# Substitutions in a nanobody designed against staphostatin B

Staphostatin B is a small Staphylococcus protein that inhibits the protease staphopain B. The site on it combines strands bearing F76, Y90, V92, Y104 and the acidic D2 and D94 with loops bearing T73, D75, E96 and the stretch from I98 to S101.

The target sequence: MDKININVKYLESLSKAEEELLNHFKGEWISQDDSLSVNIRILFAEPSDLEDIYDIKTISTTDNELTLSQTSTQDFVVCLKKKDLQHISYEVMDIEGIGSSKPYLLEKG

The starting nanobody: EVQLVESGGGLVQAGGSLRLSCVASGIDIDDATMAWYRQPPGNERDWVATIIGGRTKYADSVKGRFTVSRDNAKNTLYLQMNSLEPEDTATYYCWDPPRNIWGQGTLVTVSS

Backbone model:
Amino acid sequence: MDKININVKYLESLSKAEEELLNHFKGEWISQDDSLSVNIRILFAEPSDLEDIYDIKTISTTDNELTLSQTSTQDFVVCLKKKDLQHISYEVMDIEGIGSSKPYLLEKG
Amino acid sequence: EVQLVESGGGLVQAGGSLRLSCVASGIDIDDATMAWYRQPPGNERDWVATIIGGRTKYADSVKGRFTVSRDNAKNTLYLQMNSLEPEDTATYYCWDPPRNIWGQGTLVTVSS
């Protein structure tokens, strides 16, 4: 099982609805074939030595979607979508939209 | 688990060519989204190229000089680098974005 960590920097400007959507993504999410584990955390302070830190690029409560970017790989965007209370989709897209990874359906772990 | 191993780096004079390899295990590279990045000495890691299926993209600084390809039988991604310049000196990495897995890198040094 491959394990990734996604540490999301909190934005103080989020609405209550946007915070609720962001909080939905927190925790461990596991692919149906158990090949991938994605652990999502929200960071409220700037840590000095974590490397898997992401900034929120967009958040849409209408589309139930969160996109994240990382400085070291800013040509790619992580896209998270809420599917239901126990499922999210996870994919990585090229920032210019030419293509994306195969989306993973992840279940809350 | 996915693992990536780069090779083919070395010392080359300006104007020369090198071909880098990235051997993948644990994924089928045929349909994978893969990227090449490079880290010049003392600098941040820069995007070089992306391959998705049959489509490729290149950073402006390498367009026309670098070509990405893959050999599905060997599960290997290649970076062909032509007309090398001293500014191309860097450690080159292949990357699997969905699993956030990097190779250990291969050093390319271009002398003037």

Both chains are numbered sequentially, with no antibody numbering scheme. All structures and binding outcomes here were computed, and none was measured. Each step altered the working design, meaning the best binder so far.

## P to Y at position 97, I to R at position 101

With these two CDR3 substitutions, the binder was predicted to bind far less tightly. P97 had rested against the target's F76 and V92, while I101 only grazed its D2. The variant had no reliable pose, so neither substitution could be singled out.

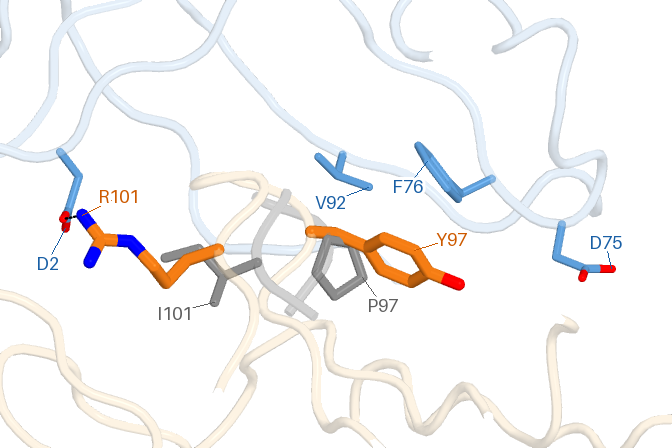
P to Y at 97 and I to R at 101 (old side chains gray, new orange), with target D2, D75, F76 and V92 in blue. Here and below, any dashes link polar atoms that lie close in one sampled model; the text counts only contacts that most of the models share.

## T to L at position 33, R to K at position 55

This pair made the predicted interface stronger, and both were kept. In CDR1, T33 had hardly reached the target, whereas L33 packed against its F76, V92 and S101, plausibly a better match for a largely hydrophobic patch. In CDR2, position 55 traded a hydrogen bond to the backbone of target I98 for packing against that residue. Either substitution could have contributed.

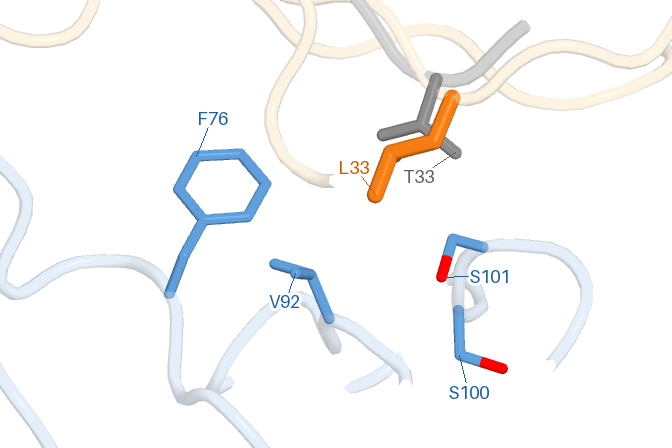
T to L at 33, with target F76, V92, S100 and S101.

## L to F at position 33

Between the working design and this variant, the better predicted binder was the working design. Phenylalanine kept leucine's contacts and added target M93 and S100. However, the binder's A35 lost touch with target F76 as its W47 gained it, suggesting that the bulkier ring shifted the fit.

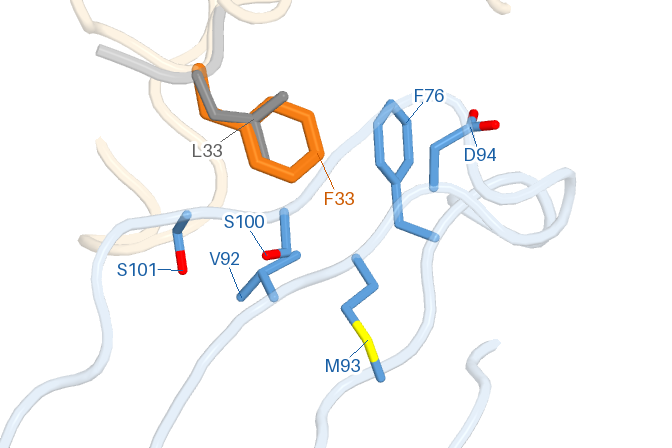
L to F at 33, with target F76, V92, M93, D94, S100 and S101.

## R to W at position 99

This CDR3 substitution left the binder inferior to the working design in predicted binding. Arginine had formed a salt bridge with target D2 and a hydrogen bond with target Y104. Tryptophan packed against both and reached target L36, but that apparently did not make up for the lost polar interactions.

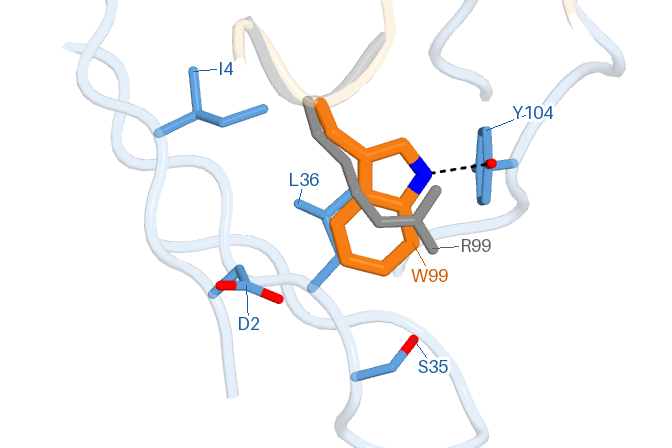
R to W at 99, with target D2, I4, S35, L36 and Y104.

## D to T at position 28, I to W at position 52

With these substitutions, the binder was expected to bind more tightly, and both were carried forward. Position 28, in CDR1, made no lasting target contact before or after. In CDR2, W52 retained isoleucine's packing on target I98 and G99, gave up S100, and hydrogen-bonded to the I98 backbone, while binder residues 50, 55 and 57 let go of I98. A broad ring with a hydrogen-bond donor plausibly suits this loop, though it was not tested alone.

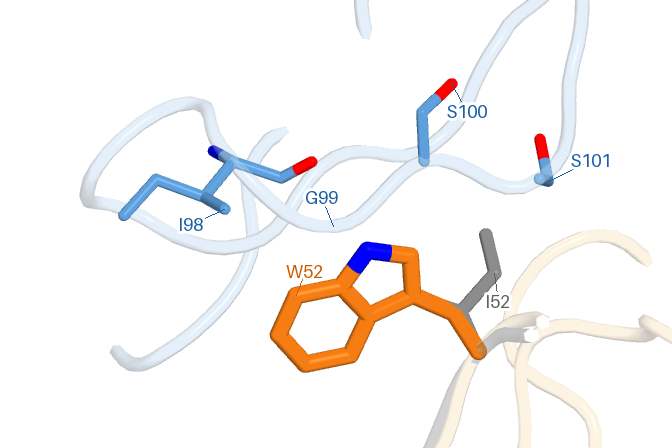
I to W at 52, with target I98, G99, S100 and S101.

## P to A at position 97, R to S at position 99

Under this pair, the modelled interface became much weaker, with no dependable pose. P97 had packed on target V92, and R99 had paired with target D2. Losing proline's rigidity, arginine's charge or both could have unsettled CDR3.

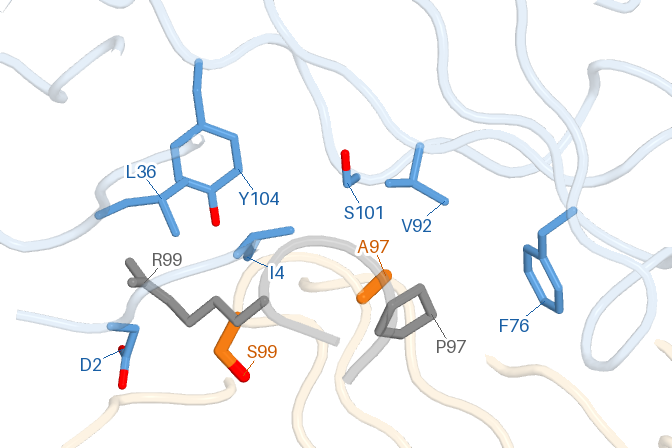
P to A at 97 and R to S at 99, overlaid on the earlier design's pose, with target D2, V92 and nearby residues.

## K to I at position 57

Of the two designs, the working design was predicted to be the better binder by far. K57, in CDR2, had formed salt bridges with the target's D94 and E96. Isoleucine offered only packing against target I98, probably leaving both acids without a positive partner.

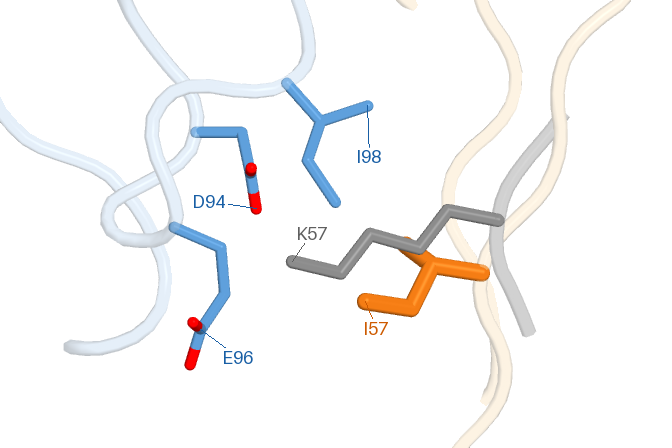
K to I at 57, with target D94, E96 and I98.

## K to Y at position 57

Tyrosine here made the binder far inferior in predicted binding, and no convincing pose emerged. It can donate a hydrogen bond but cannot supply lysine's charge to target D94 and E96. Together with isoleucine, it suggested that the charge was what counted.

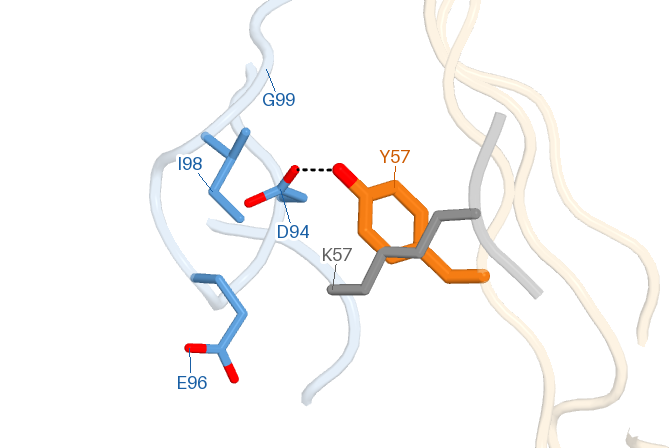
K to Y at 57, with target D94, E96, I98 and G99.

## T to S at position 50, W to Y at position 95

With these substitutions, the binder was computed to bind much less tightly. In CDR2, T50 had packed against target F76, which serine scarcely reached. In CDR3, W95 had covered target T73 and F76, but tyrosine kept only F76, and the binder's W102 also lost T73. Both side chains shrank, so thinner packing was a likely cause.

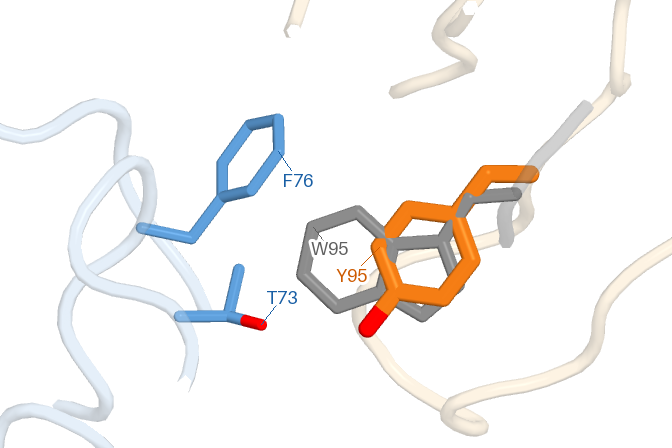
W to Y at 95, with target T73 and F76.

## R to I at position 99

Under this substitution, the predicted interface became weaker. The salt bridge to target D2 disappeared, and isoleucine merely brushed the target's D2, I4, L36 and Y104. The binder's V2 also lost its backbone hydrogen bond to D2. As with tryptophan, a hydrophobic side chain seemed a poor replacement for the charge.

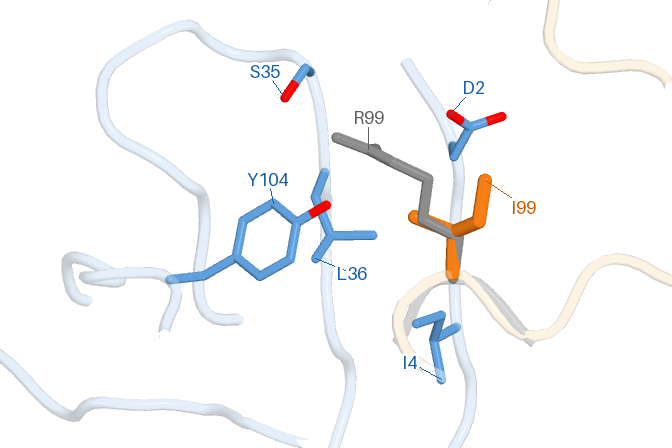
R to I at 99, with target D2, I4, S35, L36 and Y104.

## T to R at position 50, I to L at position 101

The predictions strongly preferred the working design to this variant, which lacked a credible pose. T50 had sat against target F76, and I101 had only skimmed target D2. A long, charged arginine may have been hard to fit beside F76, although its effect could not be separated from leucine's.

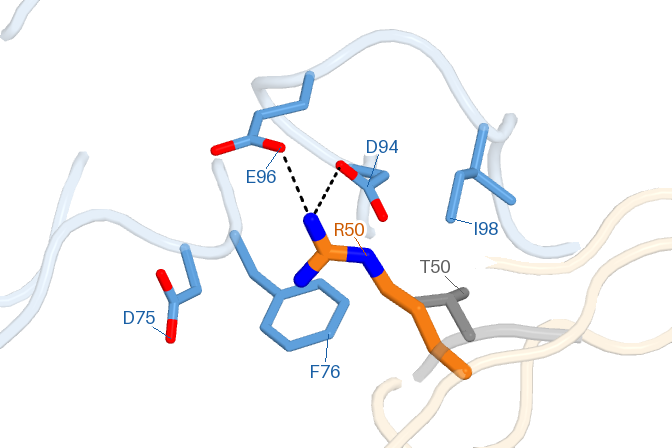
T to R at 50, with target D75, F76, D94, E96 and I98.

## L to T at position 33, W to Y at position 52

These substitutions put the binder far below the working design in predicted binding. T33 hydrogen-bonded to the backbone of target S100 and S101 but gave up leucine's packing, including that on target F76 and V92. Y52 still lay against target I98 and G99, without tryptophan's hydrogen bond. Either loss could have mattered.

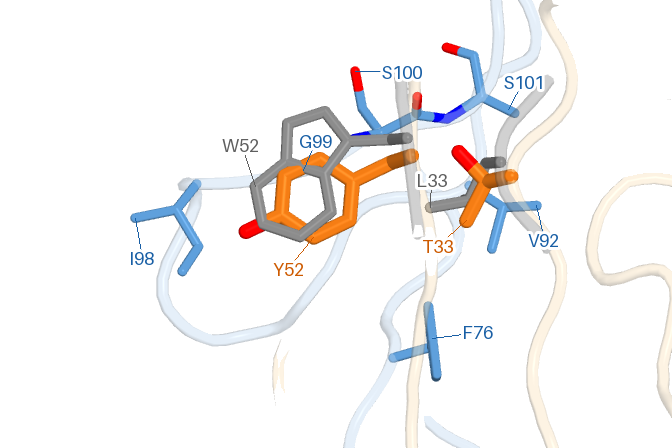
L to T at 33 and W to Y at 52, with target F76, V92 and I98 to S101.

## W to V at position 95

With valine here, the binder was predicted to bind far less tightly and had no trustworthy pose. Tryptophan had spanned target T73 and F76, which valine is probably too small to do. Made alone, this substitution supported the need for a large side chain that the tyrosine variant had hinted at.

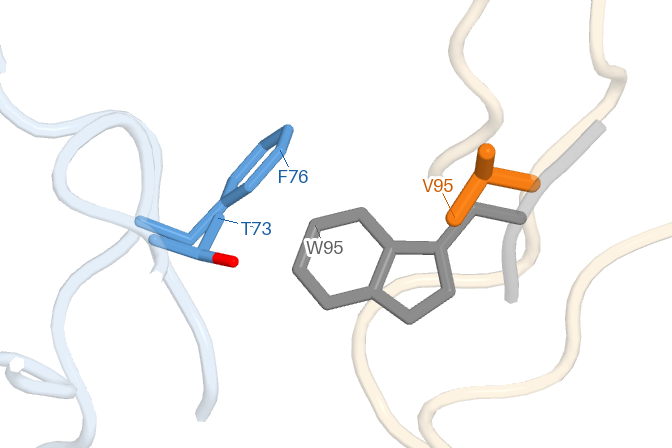
W to V at 95, with target T73 and F76.

## P to V at position 98

This CDR3 substitution strengthened the modelled interface and joined the working design. Like proline, valine made a backbone hydrogen bond to target Y90 and packed against target Y104, though it lost target S101. The binder's N100 gained a hydrogen bond to target Q70. Releasing proline's constraint may have let the loop settle while keeping a nonpolar side chain beside Y104.

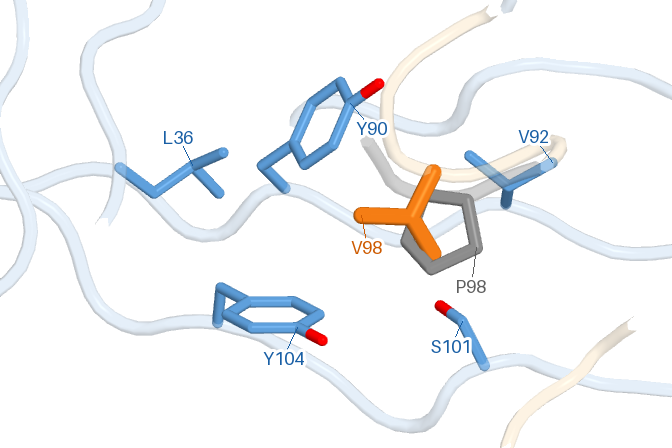
P to V at 98, with target L36, Y90, V92, S101 and Y104.

## V to S at position 98, R to I at position 99

Of the two, the working design was by far the better predicted binder. S98 kept the backbone hydrogen bond to target Y90 but left target Y104, and I99 lost the salt bridge to target D2. Hydrogen bonds from binder N100 to target D52 and Q70, and from binder Y37 to target D75, also vanished. Isoleucine alone had cost less in an earlier design, so serine may have added to the damage.

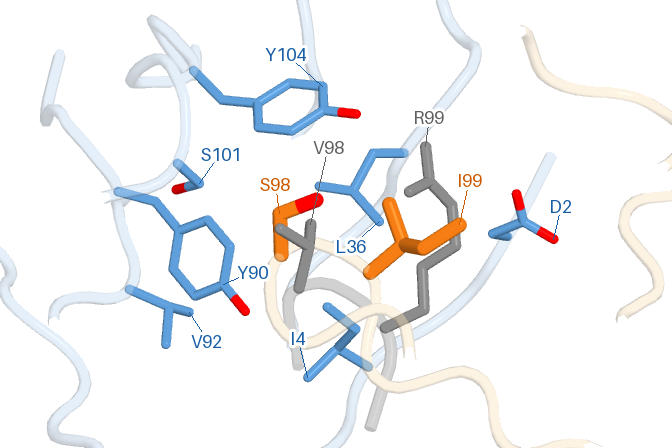
V to S at 98 and R to I at 99, with target D2, Y90, Y104 and nearby residues.

## L to A at position 33, P to K at position 97

This pair made the binder much inferior in expected binding, and its pose was uncertain. L33 and P97 had both packed on target V92, with L33 also covering target F76, S100 and S101. Shortening one and placing a charge at the other plausibly spoiled this hydrophobic contact.

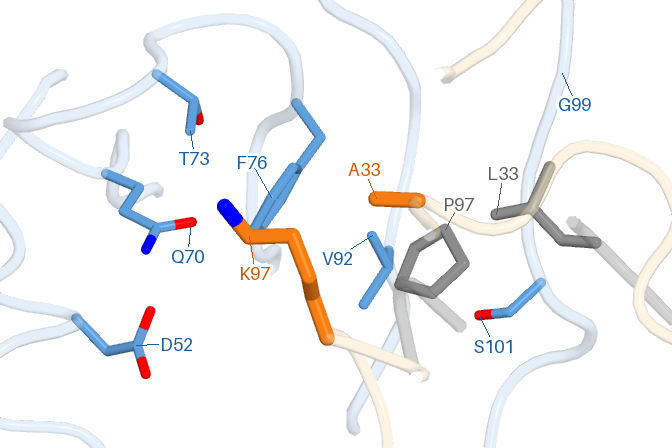
L to A at 33 and P to K at 97, with target F76, V92, S101 and nearby residues.

## T to L at position 50, V to T at position 98

With these substitutions, the binder was predicted to bind much less tightly. L50 still touched target F76 and also reached target D94, an awkward neighbor for a hydrophobic side chain. T98 kept valine's contacts and added target S101, while the binder's P97 lost target V92. These modest shifts did not readily explain so large a drop.

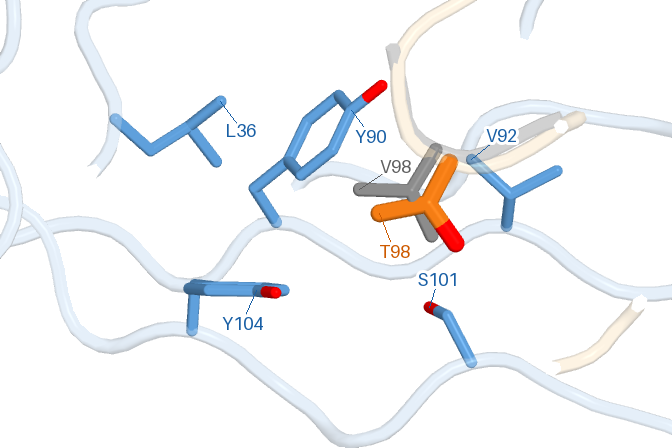
V to T at 98, with target L36, Y90, V92, S101 and Y104.

## The final design

The best design came from step 14, with a confidently modelled interface and far better predicted binding than the start. It carried D to T at position 28, T to L at position 33, I to W at position 52, R to K at position 55 and P to V at position 98.

Its sequence: EVQLVESGGGLVQAGGSLRLSCVASGITIDDALMAWYRQPPGNERDWVATIWGGKTKYADSVKGRFTVSRDNAKNTLYLQMNSLEPEDTATYYCWDPVRNIWGQGTLVTVSS

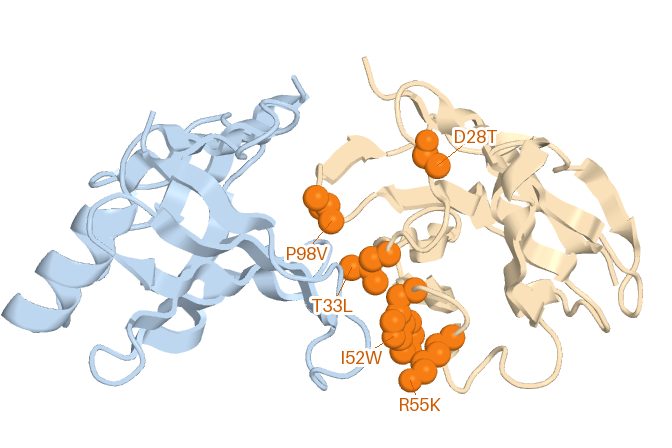
The final complex, with the target pale blue, the binder pale orange and side chains that differ from the start as orange spheres.

## What staphostatin B wants from a binder

The predictions favored well-fitted packing around the target's T73, F76 and V92. On the binder, that meant a large tryptophan at 95 and a medium-sized leucine at 33, supported by A35, Y37, T50 and P97. Every variant that replaced T50 or P97 fared much worse, though each carried a second substitution.

They also favored positive charges facing the target's acids: binder K57 for D94 and E96, and binder R99 for D2. Elsewhere, the preferred design laid tryptophan 52 against the target's I98 and G99 and valine 98 against its Y104, with the binder's N100 hydrogen-bonding to target D52 and Q70.

The predictions argued against neutral side chains at 57 or 99, shrinking 95 and enlarging 33 to phenylalanine. Less certainly, they disfavored small residues at 33 and polar ones at 98. Extra contacts did not reliably improve predicted binding, especially when they came at the cost of a salt bridge.